# Swapping residues in a nanobody against the toxin RelE

The target was RelE, a bacterial addiction module toxin: MRVFVNKQFRRFSNENAISDDSLCKAVHEISIGLIHANLGGGIYKQRIARKGQGKSGGFRTIIFFKAHKTAFFILGFAKNAQDNLERNEVAGLKDLAGRMLSYDEKIIAIAVKDGALEEISCEQDVS

The starting binder was a nanobody of 117 residues: QVQLVESGGGLVQAGGSLRLSCAASGITLSKYRVAWYRQDPGKQRALVARIGTGDSLYYDDSVKGRFTISRDNAKNTVHLQMNSLKPEDTAVYYCNAYNILRNLQYWGQGTQVTVSS

The two are predicted to dock like this:
Amino acid sequence: MRVFVNKQFRRFSNENAISDDSLCKAVHEISIGLIHANLGGGIYKQRIARKGQGKSGGFRTIIFFKAHKTAFFILGFAKNAQDNLERNEVAGLKDLAGRMLSYDEKIIAIAVKDGALEEISCEQDVS
Amino acid sequence: QVQLVESGGGLVQAGGSLRLSCAASGITLSKYRVAWYRQDPGKQRALVARIGTGDSLYYDDSVKGRFTISRDNAKNTVHLQMNSLKPEDTAVYYCNAYNILRNLQYWGQGTQVTVSS
Repeated sequence: MRVFVNKQFRRFSNENAISDDSLCKAVHEISIGLIHANLGGGIYKQRIARKGQGKSGGFRTIIFFKAHKTAFFILGFAKNAQDNLERNEVAGLKDLAGRMLSYDEKIIAIAVKDGALEEISCEQDVS
Repeated sequence: QVQLVESGGGLVQAGGSLRLSCAASGITLSKYRVAWYRQDPGKQRALVARIGTGDSLYYDDSVKGRFTISRDNAKNTVHLQMNSLKPEDTAVYYCNAYNILRNLQYWGQGTQVTVSS
């Protein structure tokens, strides 16, 4: 299972001190069916708890996920912020997910080399 | 080239009203989440109100019931109607346009709002 963040999400995770281990945990939760919200088309909205802040201080993330292949972190929001996606935004995300989840390894390698995507190291069993 | 130009700021007495406008060129605002932020001296910009691409609304609790954000897509403009103004509303107000799917974000130069007691 390969896990990636885009440029926008990396900025968000850095600004909010979200560890790569927390991202790997969110992907693992999806893989075992602990799904917080399924938006369809391989798009998931998962919560990431903030250590020491309880559930109310957590974050929400938009993940494009294909079982046994790839996960892409696309967007992040602080809880109680502007995290409700509108119907036309979800439709646009479904179009993007259809393309990104179909990327072959050559396209992914170009995106990583160009800095559009960054691969994060999750343990193979994602603990 | 993309420009957001705020207007409608100025000096007003407490209890008065102002109407801020954000006119865009180079982009179509209906494809953007459009927001008004305020900035106090020495502080970071804070979200005041936002209108989504599907016209969903957000207001900070301090302005609910007093401020109204709206679009005029024919004029490619977004407005903030500011009623029942208080001295605490004094700040520089910025227009922000954000296309979440393309990760494109633009800011205006800001307009001063000053509310005297």

The site on RelE combined helical residues, including Gln8, Arg11, Glu89, Gly92 and Leu93, with strand residues Leu75 and Phe77 and a loop running from Asn84 to Glu86. Both chains are numbered sequentially, so nanobody positions do not follow an antibody numbering scheme.

All structures and binding outcomes here were computed, not measured. Each candidate was made from, and compared with, the best design so far, called the parent sequence. The starting nanobody could not be placed on RelE with confidence.

## Asp55→Gly

Judged against the parent sequence, Asp55→Gly conferred no real change in predicted binding. The swap took a negative charge out of the nanobody's CDR2 loop and gave the backbone more freedom. Neither version had a reliable position on RelE, so there were no contacts to compare, and Asp55 stayed.

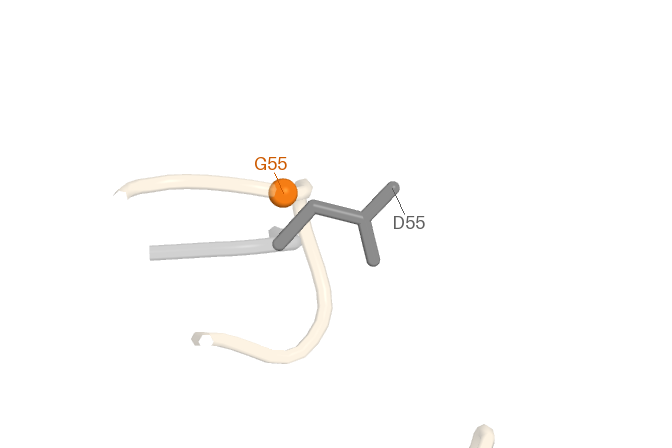
Asp55→Gly is shown with the old side chain in gray and the new residue in orange, while target residues, blue in these close-ups, are too distant to be drawn. Dashes in these pictures mark polar contacts in a single prediction; a bond that most other predictions lack is treated as absent in the text.

## Leu101→Ala

Our model estimated that Leu101→Ala diminished binding. This swap cut a hydrophobic side chain in CDR3 down to a methyl group. The loop may have needed that nonpolar surface, but with the pose uncertain before and after, this was only a guess. The parent sequence was kept.

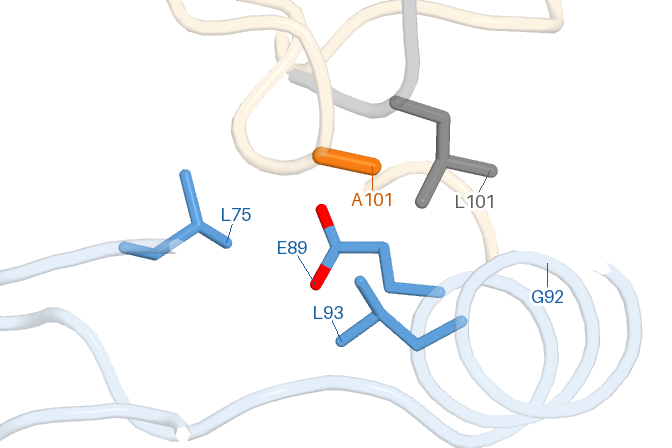
Leu101→Ala is shown with target residues Leu75, Glu89, Gly92 and Leu93.

## Arg50→Asn + Thr53→His + Leu101→His

Applied to this binder, Arg50→Asn + Thr53→His + Leu101→His was predicted to be detrimental. CDR2 lost a positive charge and gained a ring, while the CDR3 leucine became polar. No dependable pose emerged to explain the result or single out one swap, and all three were dropped.

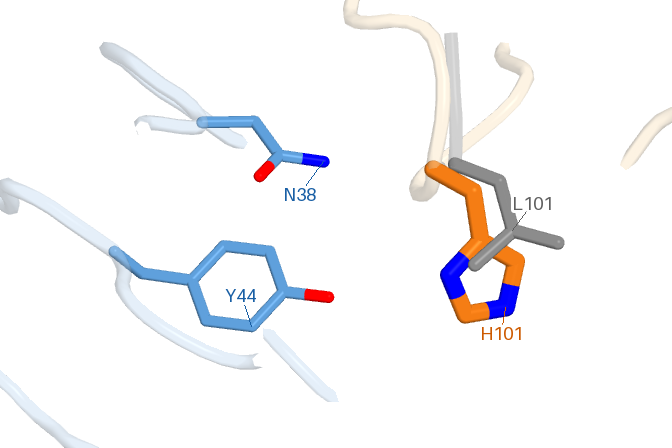
Leu101→His is shown with target residues Asn38 and Tyr44, with the old binder laid onto the new pose.

## Arg50→Gln + Tyr98→Ser + Leu101→Gln

Against the target, the Arg50→Gln + Tyr98→Ser + Leu101→Gln form performed worse than the parent sequence in the predictions. Neutral polar groups replaced a charge in CDR2 and two bulky side chains in CDR3. The placement remained uncertain, leaving the cause unclear, and none of the swaps was kept.

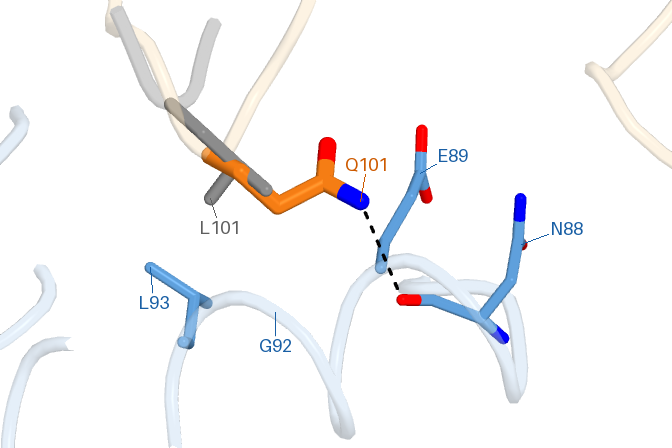
Leu101→Gln is shown with target residues Asn88, Glu89, Gly92 and Leu93.

## Gly54→Glu

Gly54→Glu conferred improved predicted binding over the parent sequence, and the nanobody now settled into a defined pose. In CDR2, Glu54 made a backbone hydrogen bond with RelE's Glu86 and lay against Glu86, Arg87 and Asn88. It also hydrogen-bonded to the backbone of the latter two.

Those residues begin a helix, where backbone NH groups often lack partners and a negative charge is welcome. The glutamate plausibly capped that helix end, which glycine has no side chain to do. This candidate became the parent sequence.

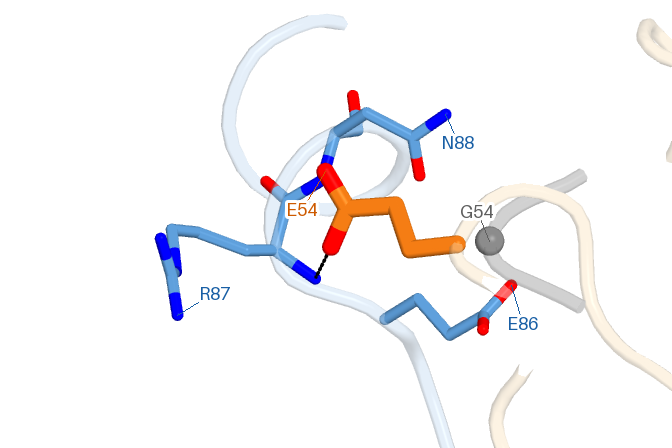
Gly54→Glu is shown with target residues Glu86, Arg87 and Asn88.

## Thr53→Arg + Leu101→Val + Asn103→Asp

Our model estimated that Thr53→Arg + Leu101→Val + Asn103→Asp greatly boosted binding. In CDR2, Arg53 kept the backbone hydrogen bond to RelE's Glu86 but gave up threonine's additional bonds to Glu86 and Asn88.

In CDR3, Val101 rested on the target's Gly92 and Leu93, as leucine had, and also touched Glu89. Asp103 stayed against the target's Gln8 and added a salt bridge to Arg11, while the nanobody's Ile100 gained a backbone hydrogen bond to Gln8. CDR3 seemed better seated, though this candidate alone could not apportion the credit. All three swaps were carried forward.

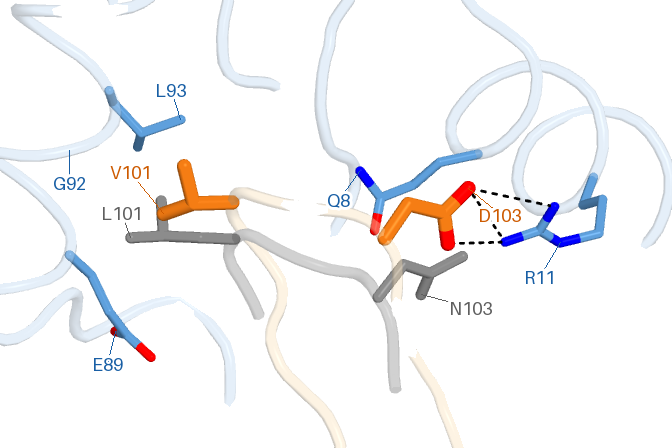
Leu101→Val and Asn103→Asp are shown with target residues Gln8, Arg11, Glu89, Gly92 and Leu93.

## Ser56→Thr

Applied to this binder, Ser56→Thr was predicted to be neutral. Both CDR2 residues lay against RelE's Glu86 and hydrogen-bonded to it through backbone and side chain, as might be expected when the hydroxyl is preserved. A new contact between the nanobody's Arg53 and the target's Asn88 brought no clear benefit, so Ser56 remained.

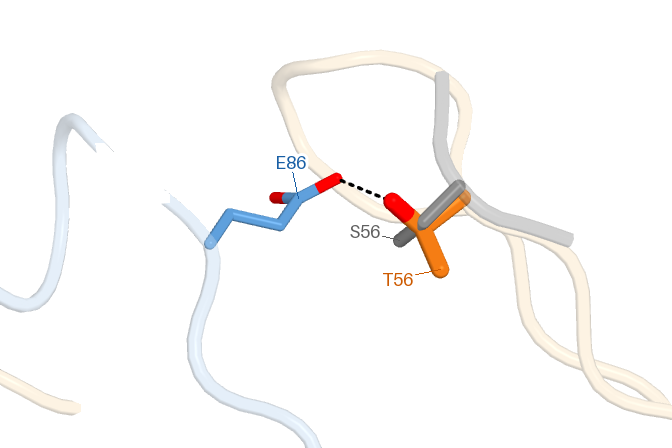
Ser56→Thr is shown with target residue Glu86.

## Arg53→Trp

The Arg53→Trp form was computed to perform far worse than the parent sequence. Tryptophan kept the CDR2 backbone bond to RelE's Glu86 and added contacts with Asn88 and Glu89. The nanobody's Arg33 also came up against Glu89, and its Tyr98 against Gln8 and Leu75.

However, Tyr98 and Ile100 both lost their hydrogen bonds to the target's Gln8, and Val101 lost touch with Glu89. The rigid ring may have shifted CDR3 out of place, and losing a positive charge near two target glutamates may also have hurt. Arg53 was retained.

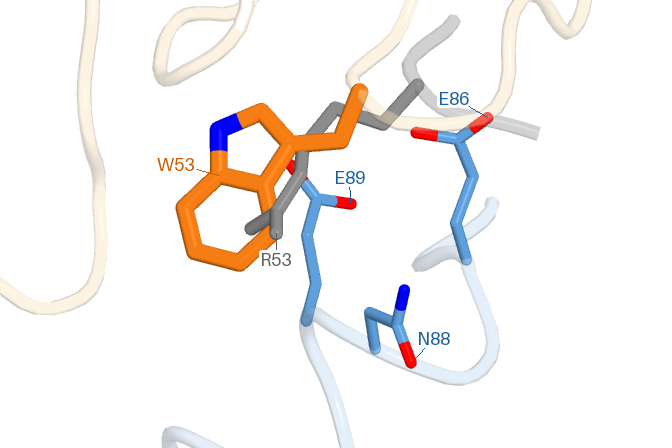
Arg53→Trp is shown with target residues Glu86, Asn88 and Glu89.

## Glu54→Gly + Asp55→Gly + Asp103→Gly

Judged against the parent sequence, Glu54→Gly + Asp55→Gly + Asp103→Gly conferred greatly diminished predicted binding. Gly54 kept only the backbone bond to RelE's Glu86, letting go of Arg87 and Asn88. Gly55 merely grazed Glu86, where aspartate had made a backbone hydrogen bond.

In CDR3, Gly103 lost the salt bridge to the target's Arg11 and hardly reached Gln8, and Ile100 lost its bond to Gln8. The nanobody's Arg33 gained a contact with Glu89, but both loops had loosened. Removing Glu54 probably contributed, given its earlier effect alone. The candidate was discarded.

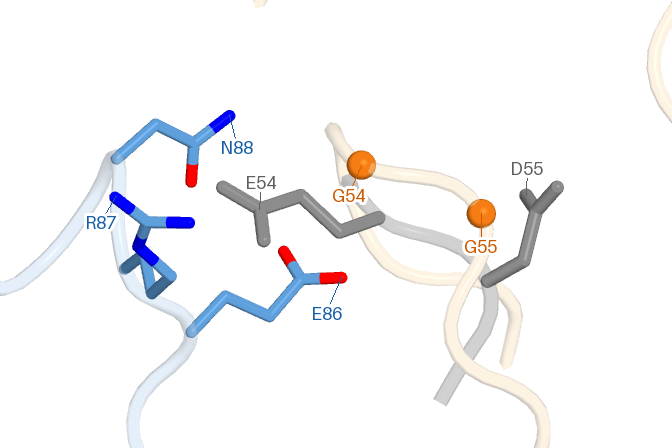
Glu54→Gly and Asp55→Gly are shown with target residues Glu86, Arg87 and Asn88.

## Arg50→Thr + Gly52→Asn + Arg53→Ser

Our model estimated that Arg50→Thr + Gly52→Asn + Arg53→Ser sharply diminished binding, and the pose became uncertain again. In the parent sequence, Arg50 had only brushed RelE's Ala81 and Gln82, Gly52 had skimmed Glu86, and Arg53 had made a backbone bond to Glu86.

Such light contacts did not explain so large a drop. Asparagine may have crowded a spot that suited glycine, or the two arginines may have mattered for their charge. None of these CDR2 swaps was kept.

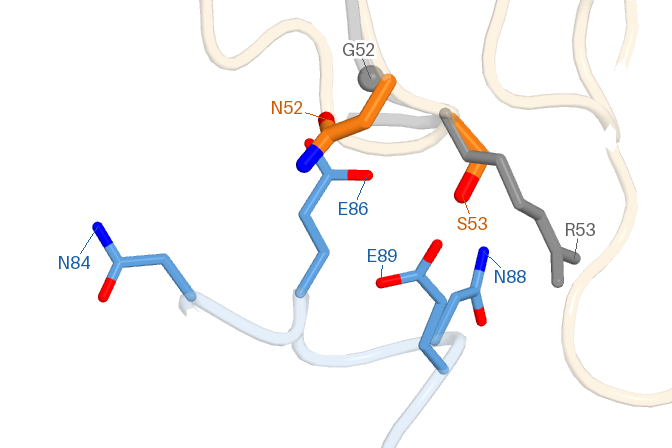
Arg53→Ser and Gly52→Asn are shown with target residues Asn84, Glu86, Asn88 and Glu89, with the variant laid onto the earlier design's pose.

## Tyr98→His

Applied to this binder, Tyr98→His was predicted to be beneficial. The smaller CDR3 ring preserved the hydrogen bond to RelE's Gln8 and also nestled against that residue. The nanobody's Asp103 traded its salt bridge with Arg11 for a contact with Asn6 and a hydrogen bond to the backbone of Lys7.

The gain came even though Val101 lost touch with the target's Glu89 and Glu54 moved near the like-charged Glu86. Histidine probably let CDR3 fit more closely around Gln8. This candidate became the parent sequence.

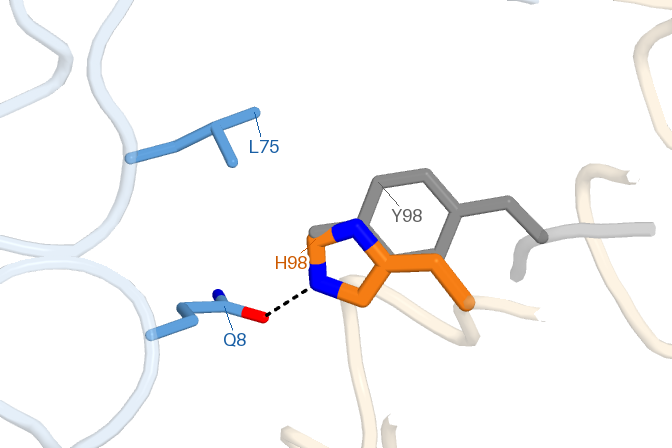
Tyr98→His is shown with target residues Gln8 and Leu75.

## Glu54→Arg

Against the target, the Glu54→Arg form was predicted to perform worse than the parent sequence. Reversing this CDR2 charge removed the like-charge pairing with RelE's Glu86 but produced no salt bridge. Arginine still touched Glu86 and Asn88 and hydrogen-bonded to both, yet it lost the bond to Asn88's backbone. The neighboring Asp55 also lost its backbone bond to Glu86.

Arginine's side chain cannot accept a hydrogen bond from a backbone NH, so the result supported the idea of a helix cap. Glu54 stayed.

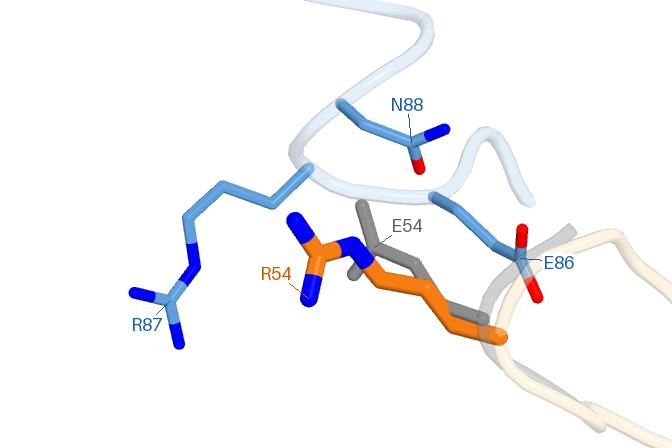
Glu54→Arg is shown with target residues Glu86, Arg87 and Asn88.

## Val101→Leu

Compared with the parent sequence, Val101→Leu conferred much weaker predicted binding. Both residues rested on RelE's Gly92 and Leu93, and the differences appeared elsewhere in CDR3. His98 no longer lay snugly against the target's Gln8, and Asp103 let go of Asn6 and the Lys7 backbone while regaining its salt bridge to Arg11.

Glycine leaves a shallow patch on a helix, and the longer leucine may have propped the loop away from it. This reversal also suggested that valine had contributed to the earlier three-swap gain. Val101 was retained.

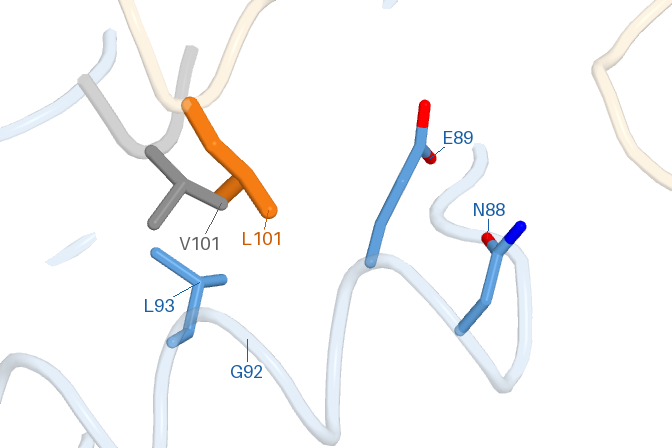
Val101→Leu is shown with target residues Asn88, Glu89, Gly92 and Leu93.

## Ser56→Thr alongside His98

Our model estimated that Ser56→Thr, now in the parent sequence carrying His98, did not appreciably change binding. Threonine again matched serine's contact and hydrogen bonds with RelE's Glu86. Its extra methyl group apparently neither helped nor interfered, and serine was kept.

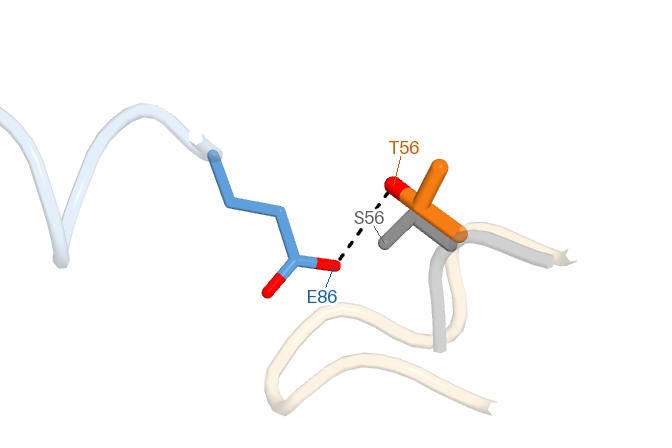
Ser56→Thr is shown beside target residue Glu86.

## Tyr58→Gly

Applied to this binder, Tyr58→Gly was predicted to be detrimental. The CDR2 tyrosine had leaned on RelE's Ala81 and Gln82, whereas glycine made no lasting contact with the target. The ring probably supplied useful buried surface there, and Tyr58 stayed.

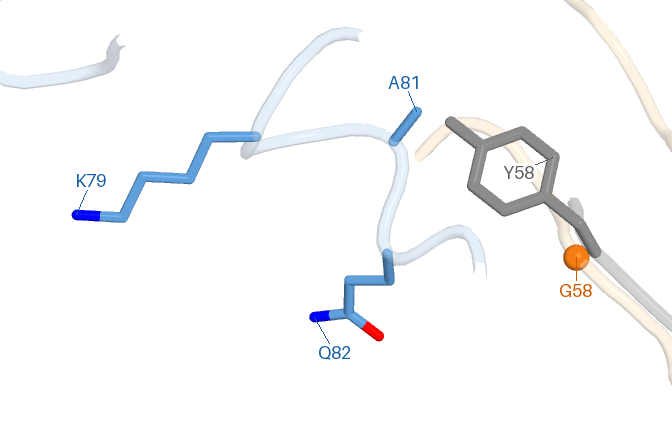
Tyr58→Gly is shown with target residues Lys79, Ala81 and Gln82.

## The final design

The best design overall carried Thr53→Arg + Gly54→Glu + Tyr98→His + Leu101→Val + Asn103→Asp: QVQLVESGGGLVQAGGSLRLSCAASGITLSKYRVAWYRQDPGKQRALVARIGREDSLYYDDSVKGRFTISRDNAKNTVHLQMNSLKPEDTAVYYCNAHNIVRDLQYWGQGTQVTVSS

It was predicted to bind far better than the starting nanobody, with a confidently modelled interface. Beyond CDR2 and CDR3, Arg33 in CDR1 formed a salt bridge with RelE's Glu89, and framework Gln44 hydrogen-bonded to the backbone of the target's Glu15.

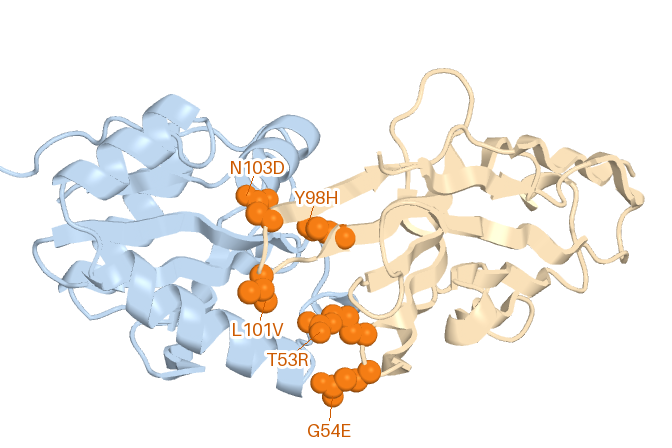
The whole final complex is shown with the target in pale blue, the binder in pale orange and the side chains that differ from the start as orange spheres.

## What RelE wants from a binder

The predictions favored two anchors. In the first, nanobody residues 53 to 56 all made backbone hydrogen bonds with RelE's Glu86. Position 54 favored glutamate, able to reach the backbone at the start of the adjacent helix. Position 56 accepted either serine or threonine, position 53 preferred arginine to tryptophan, and the ring of Tyr58 usefully covered the target's Ala81 and Gln82.

In the second, CDR3 fitted around RelE's Gln8 and against Gly92 and Leu93. The predictions favored a small hydrogen-bonding ring, histidine, at nanobody position 98 and a compact hydrophobic valine at 101. Ile100 and Asp103 added hydrogen bonds around Gln8, although neither was tested alone.

The predictions disfavored extra bulk at 101, tryptophan at 53, glycine or arginine at 54, and glycine at 58. They also argued against judging a design by individual charge pairs: the best one tolerated Glu54 near the target's Glu86 and did without the salt bridge to Arg11, while keeping both loops closely seated.